The target is a DUF1488 domain-containing protein from Shewanella.

Target sequence: MNQSIIFTDIVEWDEALKQVYLIVQVQGVNVSCFIKPAIIEKLTSTTIKNGTEALVAFEQVRFDIEDLAEALIESESFDEHGHIYIE

Starting nanobody, numbered sequentially along the chain rather than by an antibody scheme: QVQLVESGGGLVQPGGSLRLSCAASGITIRNKIVGWYRQAPGKQRELVARSFRNGSLVYADSVKGRFTISRDNDKSTVYLQMNSLKPEDTAVYYCNIVAVDVAGVTIDESWGQGTQVTVSS

The predicted pose of the binder on its target:
Amino acid sequence: MNQSIIFTDIVEWDEALKQVYLIVQVQGVNVSCFIKPAIIEKLTSTTIKNGTEALVAFEQVRFDIEDLAEALIESESFDEHGHIYIE
Amino acid sequence: QVQLVESGGGLVQPGGSLRLSCAASGITIRNKIVGWYRQAPGKQRELVARSFRNGSLVYADSVKGRFTISRDNDKSTVYLQMNSLKPEDTAVYYCNIVAVDVAGVTIDESWGQGTQVTVSS
Repeated sequence: MNQSIIFTDIVEWDEALKQVYLIVQVQGVNVSCFIKPAIIEKLTSTTIKNGTEALVAFEQVRFDIEDLAEALIESESFDEHGHIYIE
Repeated sequence: QVQLVESGGGLVQPGGSLRLSCAASGITIRNKIVGWYRQAPGKQRELVARSFRNGSLVYADSVKGRFTISRDNDKSTVYLQMNSLKPEDTAVYYCNIVAVDVAGVTIDESWGQGTQVTVSS
């Protein structure tokens, strides 16, 4: 069955938790997807020093991150708060 | 079985050019991150160039303006055009492919065996 998964343009850096978050619509409901810098660093082969660098690097590998997020959503791998973590 | 085979290395004078090729078998590269690394004797392996799925390219500062990474997705081949070569470019050059494995939710890496580039007068 085709799931309605829509990746939005809402992407921000969470300074307190040192991670990127992305809003994804799943069946019309907003779901927060949190991405640790370490996985972005592995995909880009770079070191991320701040939020600006994190967001620039994220955009280089957005398609790869979205593929991982889609796989997690399709396997219903949400935490107790309904969030997705990519780490 | 994934295999990456580099070719095109050799001995060249300073200021010369070489074009490295990396033939990939058992894998398609269209939706993959591809790159070149190098390792000089007694040094750690370092990134030279990387090509991303979105078309963006990244180069080490030491090679910017002299080296160009490219790919031919139909031939599953990655290239590195090296111009204005310097003795400090002497190294073994390795091809690298990085891909997301959605089934396992993992990141997979593949490496070639390397090709020697020697820049010497």

Every structure and binding effect described here was computed, not observed in an experiment.

The first step changed F to L at position 52, in the binder's CDR2, where the ring had rested against the target's T44, Q60 and V61. Incorporating leucine was predicted to reduce affinity sharply, and the starting design remained the current lead. The variant could not be placed reliably on the target. Leucine is hydrophobic too, but it probably lacks the broad, flat face needed to span those residues.

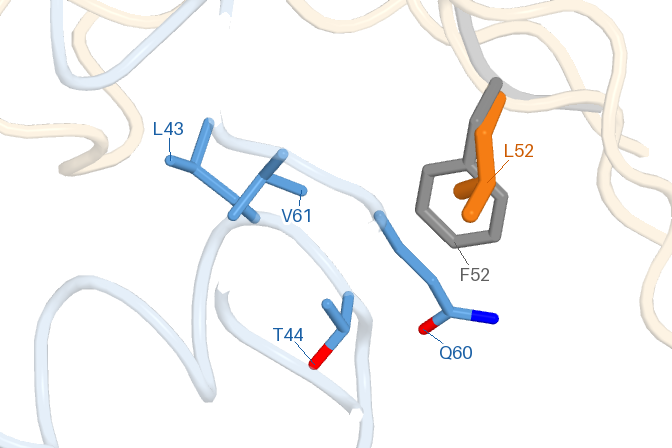
F to L at position 52, overlaid on the earlier pose near target L43, T44, Q60 and V61, with the old side chain gray, the new one orange and the target's residues blue. Here and below, any dashes link polar atoms that lie close in one sampled model; the discussion ignores those that don't recur across predictions.

The second step combined N to G at position 54 with V to D at position 98. In CDR2, N54 had hydrogen bonded to the backbone of target E59 and leaned on Q60, while V98 in CDR3 only grazed target L43. Against the current lead, the pair was predicted to make a far poorer binder. No dependable pose emerged. Glycine removes a side chain and aspartate puts a charge beside a leucine, so either could have been responsible.

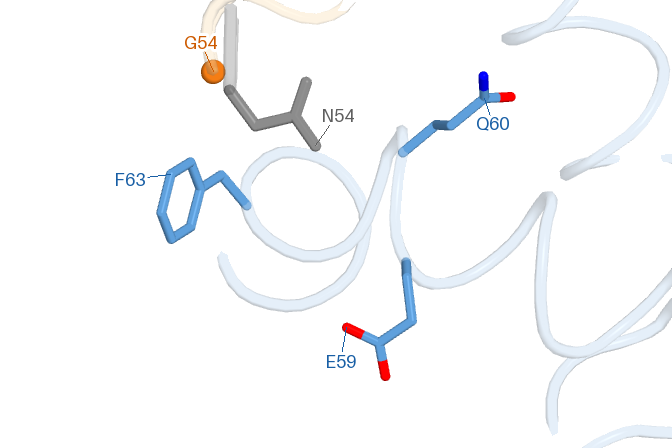
N to G at position 54, overlaid on the earlier pose beside target E59, Q60 and F63.

Next came V to T at position 102, a CDR3 residue lying against the target's D67 and A71. The variant's modelled hold on the target was much looser, and its position was uncertain. Threonine is nearly the same shape as valine, with a hydroxyl in place of one methyl, which suggests that this spot on the target helix prefers a nonpolar neighbor.

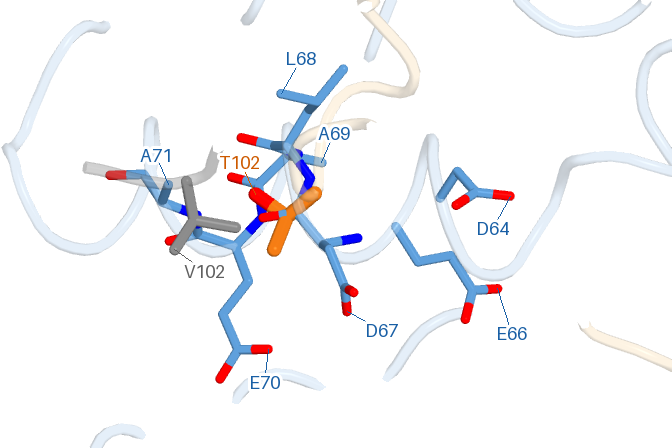
V to T at position 102, overlaid on the earlier pose along the target stretch that includes D64, D67, L68 and A71.

The fourth step made three edits: N to D at position 54, V to P at position 105 and I to T at position 107. Besides N54's contacts with target E59 and Q60, this involved two CDR3 anchors, V105 on target L72 and I107 on target I39, K42 and L43. The change was predicted to hurt binding badly, and it left no trustworthy pose. An acid near E59, a proline constraining the loop and a hydroxyl on a hydrophobic patch were all plausible causes.

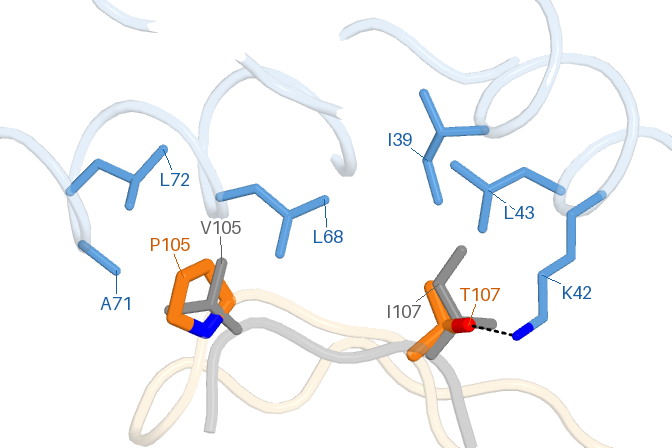
I to T at position 107 and V to P at position 105, with target I39, K42, L43, L68, A71 and L72.

In CDR1, the next edit was I to D at position 33, where isoleucine had touched target L43. The variant was computed to underperform the current lead by a wide margin. It had no well-defined placement, but the target's D64 lies nearby, and a second negative charge there may have been repelled.

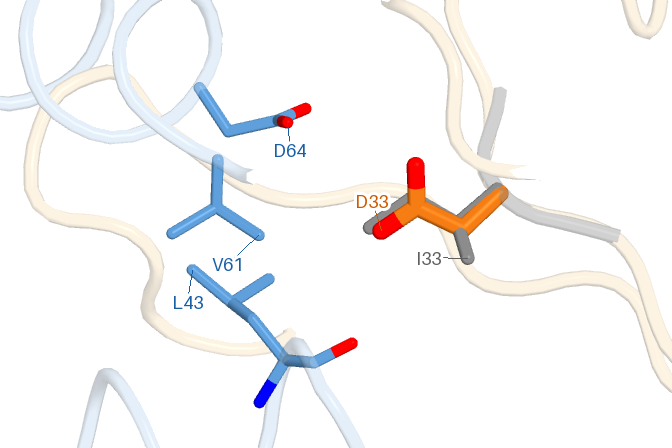
I to D at position 33, overlaid on the earlier pose near target L43, V61 and D64.

The sixth step changed R to M at position 50. This CDR2 arginine had donated a hydrogen bond to the backbone of target L43. Predicted affinity was severely compromised, with no reliable arrangement of the two proteins. Methionine keeps much of the length but has neither a charge nor a hydrogen bond donor, and this part of the target probably needs such a polar tip.

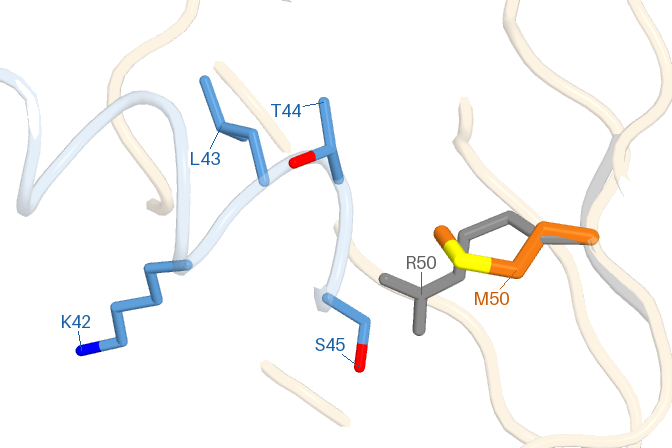
R to M at position 50, overlaid on the earlier pose beside target K42, L43, T44 and S45.

Then N to I at position 54 was tried alone, replacing the amide that had met target E59 and Q60. Incorporating isoleucine was expected to lower affinity greatly. The complex was too uncertain to read contacts from. A branched, nonpolar side chain may suit neither these polar neighbors nor the turn of the binder's loop.

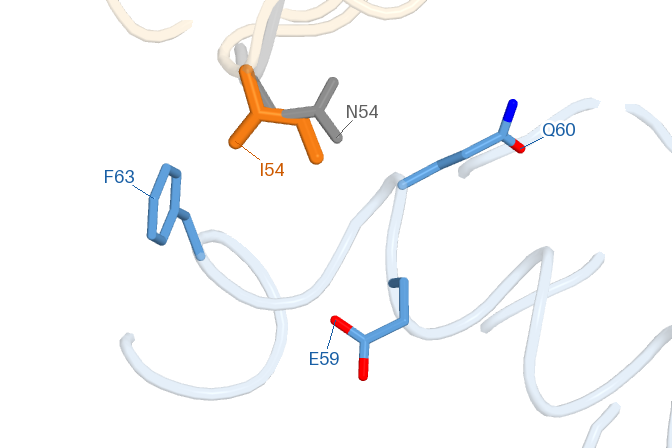
N to I at position 54, overlaid on the earlier pose near target E59, Q60 and F63.

The eighth step paired F to Y at position 52 with I to P at position 107. The old residues had covered target T44, Q60 and V61, and target I39, K42 and L43, respectively. Together the edits were predicted to leave a much weaker binder than the current lead, without a convincing pose. Tyrosine's hydroxyl might have lacked room, or proline might have distorted CDR3, and the pairing could not distinguish the two.

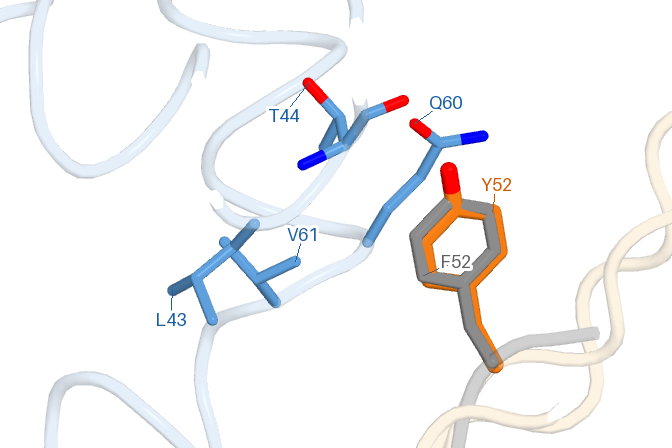
F to Y at position 52, with target L43, T44, Q60 and V61.

R to E at position 50 came next, along with V to L at position 100. R50 had bonded to the backbone of target L43, and V100 in CDR3 had sat against target D64 and L68. This variant's computed grip was far looser, and no pose could be trusted. Glutamate cannot donate a hydrogen bond to a backbone carbonyl, making it a reasonable suspect, though the larger leucine could also have crowded the helix.

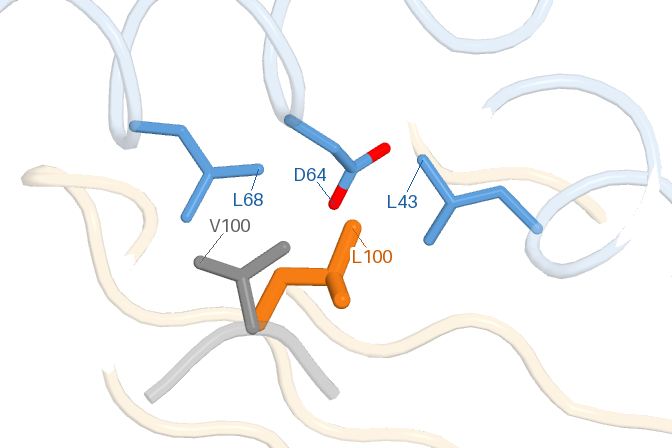
V to L at position 100, overlaid on the earlier pose near target L43, D64 and L68.

The tenth step combined S to E at position 56, where the CDR2 serine only brushed target Q60, with V to T at position 102, next to target D67 and A71. The change was predicted to be very damaging to binding, and the placement was again unresolved. Since the threonine had done the same alone, this said little about the glutamate.

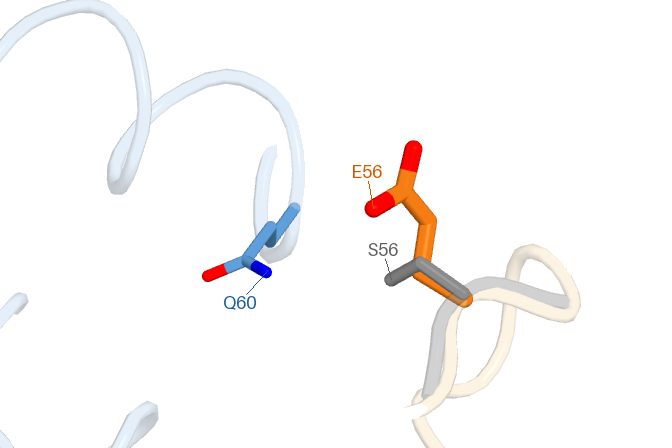
S to E at position 56, overlaid on the earlier pose beside target Q60.

Three residues around target L43 then changed at once: I to V at position 33, R to I at position 50 and I to A at position 107. All had contacted that leucine, and I107 had also reached target I39 and K42. The set fell far short of the current lead in predicted binding and gave no credible pose. Losing the polar tip at 50 while trimming two hydrophobic side chains probably took too much from one patch.

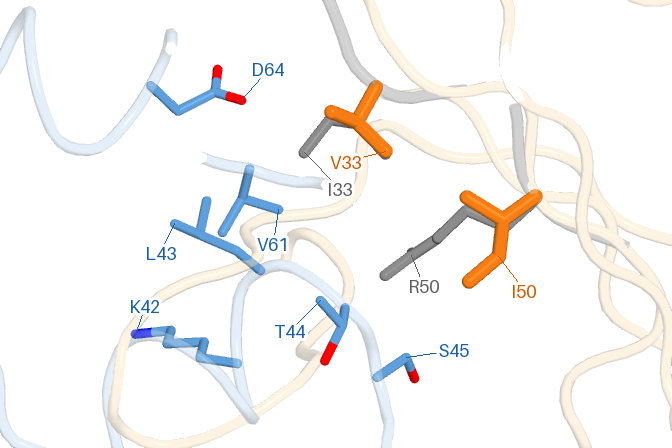
R to I at position 50 and I to V at position 33, overlaid on the earlier pose near target K42 through S45, V61 and D64.

The twelfth step changed R to K at position 50, again replacing the donor to the backbone of target L43. Predicted affinity improved, and this variant became the current lead. K50 lay along target T44 and hydrogen bonded to S45, the loop residue just past the helix. Lysine keeps the positive charge and the ability to donate hydrogen bonds, and its slimmer end seems to have fitted this corner better than arginine's broad one.

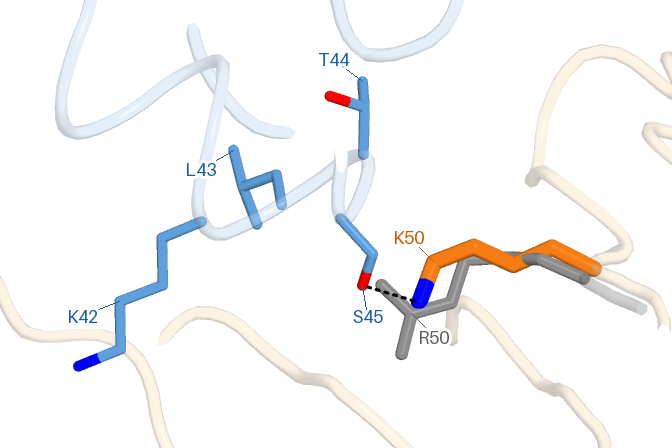
R to K at position 50, with target K42, L43, T44 and S45.

On that background came G to E at position 104 and V to L at position 105, both in CDR3. G104 had no lasting contact with the target, and V105 had rested on target L72. Incorporating the pair was predicted to boost affinity, and both edits were carried forward. L105 still met L72, while E104 made no consistent contact. The longer leucine may have fitted more snugly, or glutamate may have steadied the loop, but the contacts did not settle the matter.

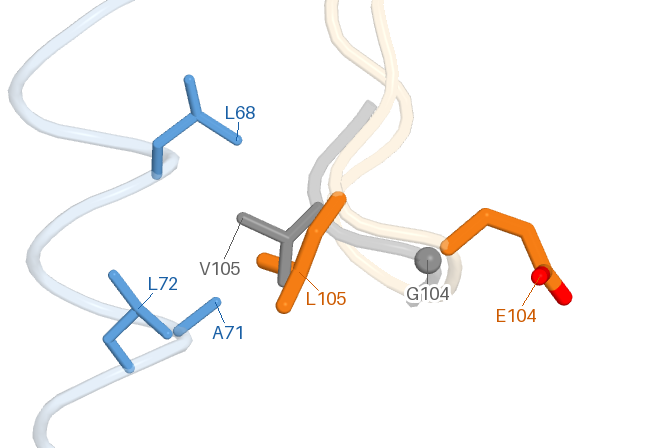
V to L at position 105 and G to E at position 104, with target L68, A71 and L72.

The fourteenth step altered CDR2 with K to N at position 50, F to V at position 52 and S to L at position 56. K50 had engaged target T44 and S45, F52 had spanned T44, Q60 and V61, and S56 had skimmed Q60. The result was predicted to be a far poorer binder than the current lead. N50 only just reached T44 and V52 only just reached Q60, while N54 traded its bond to target E59 for contact with F63. L56 did settle against Q60, and framework residue Y37 gained contacts with T44 and S45, but these apparently could not make up for shortening two central side chains.

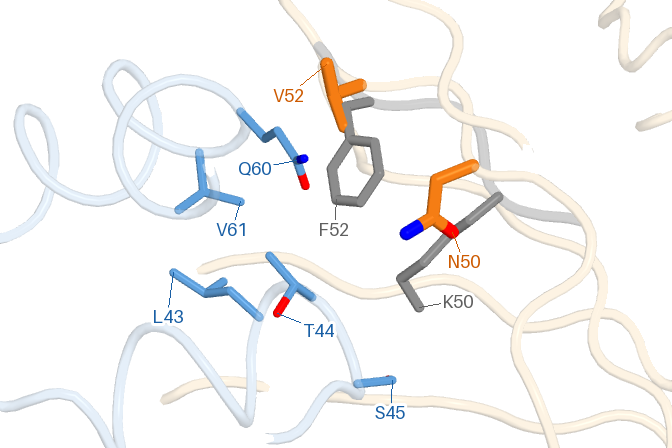
F to V at position 52 and K to N at position 50, with target L43, T44, S45, Q60 and V61.

Next was R to K at position 53. This CDR2 arginine had lain against target F63 and formed salt bridges with both D64 and D67. The variant's modelled hold was much looser, so it was set aside. K53 kept F63 and the bridge to D67 but lost D64. Arginine's forked tip can reach two acids a helical turn apart, which lysine's single amine probably could not. The same swap that was favored at position 50 was costly here.

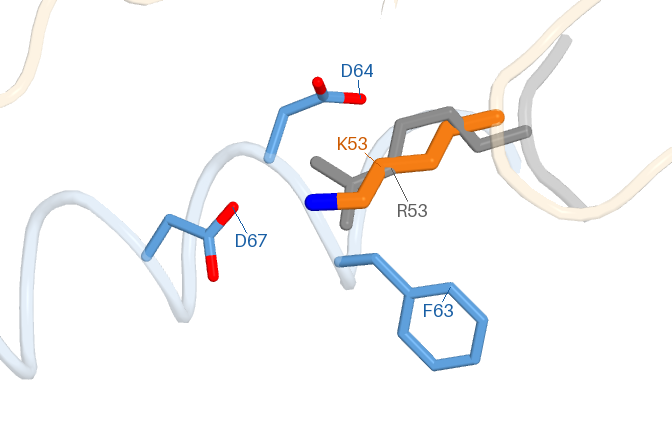
R to K at position 53, with target F63, D64 and D67.

The sixteenth step made V to F at position 102 and L to F at position 105, where the old residues had touched target D67 and A71, and target L72, respectively. The change was predicted to hurt binding substantially. Both rings kept those contacts and added L68, and F105 also reached A71. Elsewhere, though, the binder's V100 lost target D64 and N54 lost its bond to E59. The added bulk may have nudged the nanobody out of its seat, so touching more of the helix locally was no advantage.

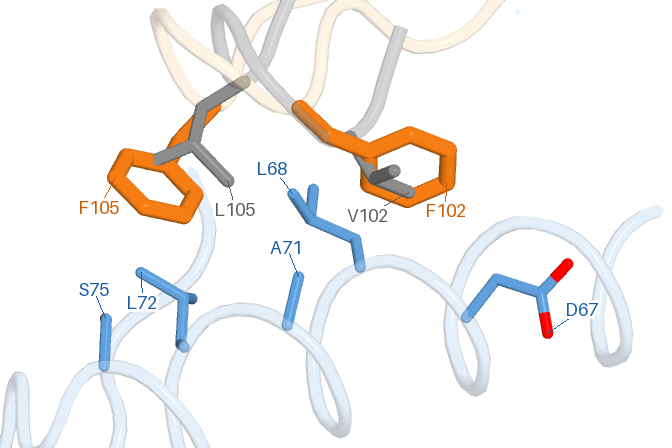
L to F at position 105 and V to F at position 102, with target D67, L68, A71, L72 and S75.

Then came I to M at position 33, K to Q at position 50 and V to I at position 100. The old residues had contacted target L43, target T44 and S45, and target D64 and L68, in that order. In predicted binding, this set trailed the current lead by a long way. M33 and I100 kept the same partners and the binder's Y37 moved against S45, but Q50 made only glancing contacts and lost the hydrogen bond to S45. That loss was the likeliest cause, although no edit was tested separately.

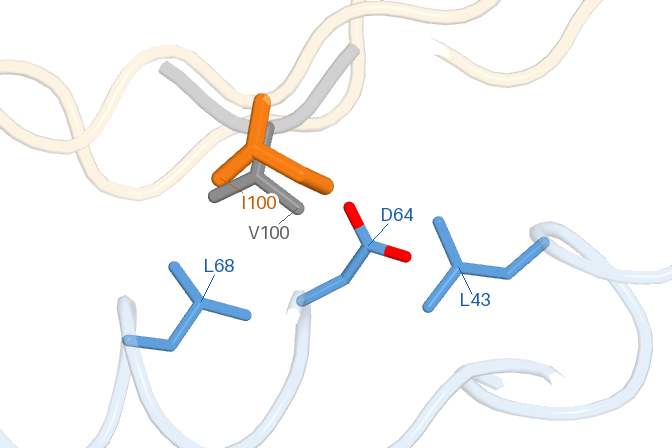
V to I at position 100, with target L43, D64 and L68.

The eighteenth step combined I to N at position 33, S to E at position 56 and I to V at position 107. I33 had touched target L43, S56 had lightly met Q60, and I107 had covered I39, K42 and L43. Computed affinity improved, and the variant became the current lead. N33 hydrogen bonded to target D64, which a neutral amide can do and the charged aspartate tried earlier would not readily do. E56 lay against Q60 and hydrogen bonded to it, and V107 kept its predecessor's partners while adding a backbone hydrogen bond to K42.

The binder's V98 and V100 also closed in on target L43, and N54 shifted to F63, giving up its bond to E59, which was evidently dispensable. New polar pairings and a closer fit around L43 probably contributed, but the gain belonged to the three edits as a group.

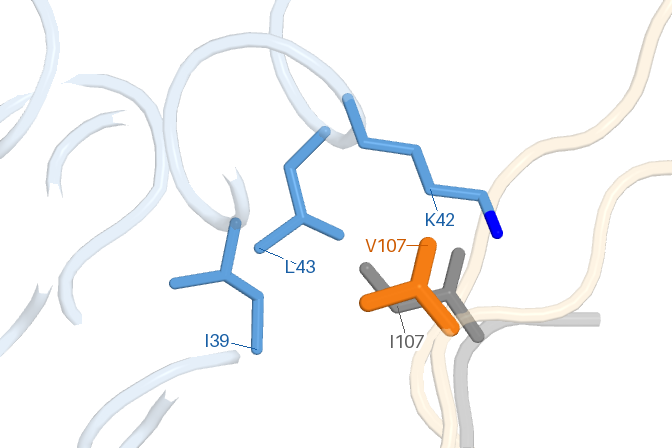
I to V at position 107, with target I39, K42 and L43.

The nineteenth step changed R to G at position 53, removing the side chain that had met target F63 and bridged D64 and D67. Incorporating glycine was predicted to reduce affinity, and the current lead stood. G53 made only faint contact with Q60 and F63, and both salt bridges disappeared. The binder's N31 and N54 picked up contacts, but Y37, K50 and F52 lost their links to target S45, T44 and V61, respectively. This suggested that the arginine also helped position the neighboring interface.

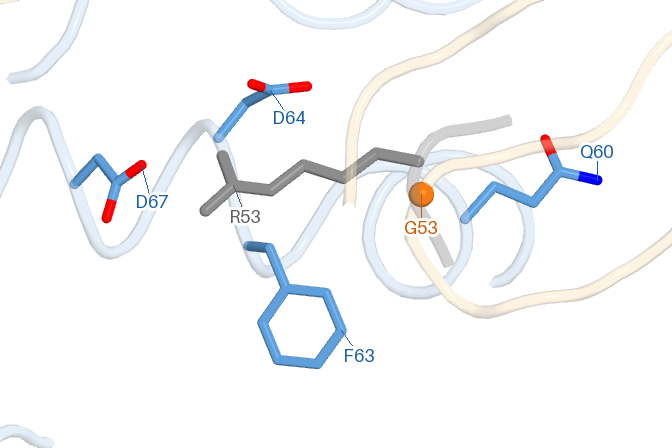
R to G at position 53, with target Q60, F63, D64 and D67.

The best design was therefore the one from step eighteen, carrying N33, K50, E56, E104, L105 and V107. It was predicted to bind far better than the starting nanobody, with a confidently modelled interface.

Final sequence: QVQLVESGGGLVQPGGSLRLSCAASGITIRNKNVGWYRQAPGKQRELVAKSFRNGELVYADSVKGRFTISRDNDKSTVYLQMNSLKPEDTAVYYCNIVAVDVAELTVDESWGQGTQVTVSS

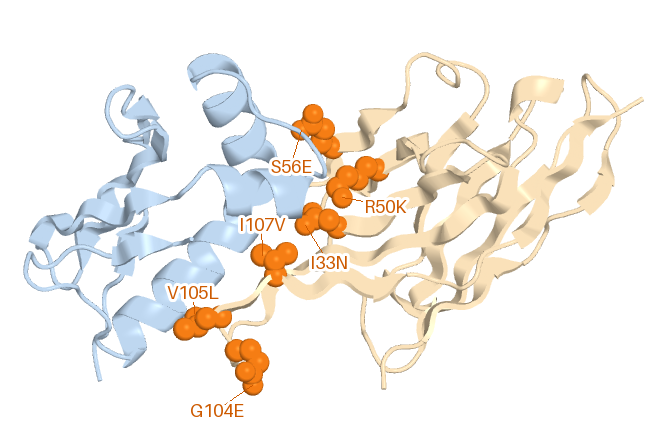
The final complex, with the target pale blue, the binder pale orange and the side chains that differ from the start shown as orange spheres.

For this largely helical site, the predictions favor a binder with precisely placed CDR2 side chains. They favor lysine at 50, joining Y37 in hydrogen bonding to target S45, phenylalanine at 52 across target T44, Q60 and V61, and arginine at 53 bridging target D64 and D67. Asparagine at 54 was never bettered, and the best design added an amide at 33 for target D64 and glutamate at 56 for target Q60. In CDR3 they favor modest aliphatic residues: valines at 98, 100 and 107 around target L43, valine at 102 beside D67, and leucine at 105 on L72.

They disfavor an acid at 33, loss of the positive charge at 50, a smaller side chain at 52, lysine or glycine at 53, isoleucine at 54 and threonine at 102. Prolines at 105 or 107 and aromatic rings at 102 and 105 also fared poorly, though these were only tried in combinations.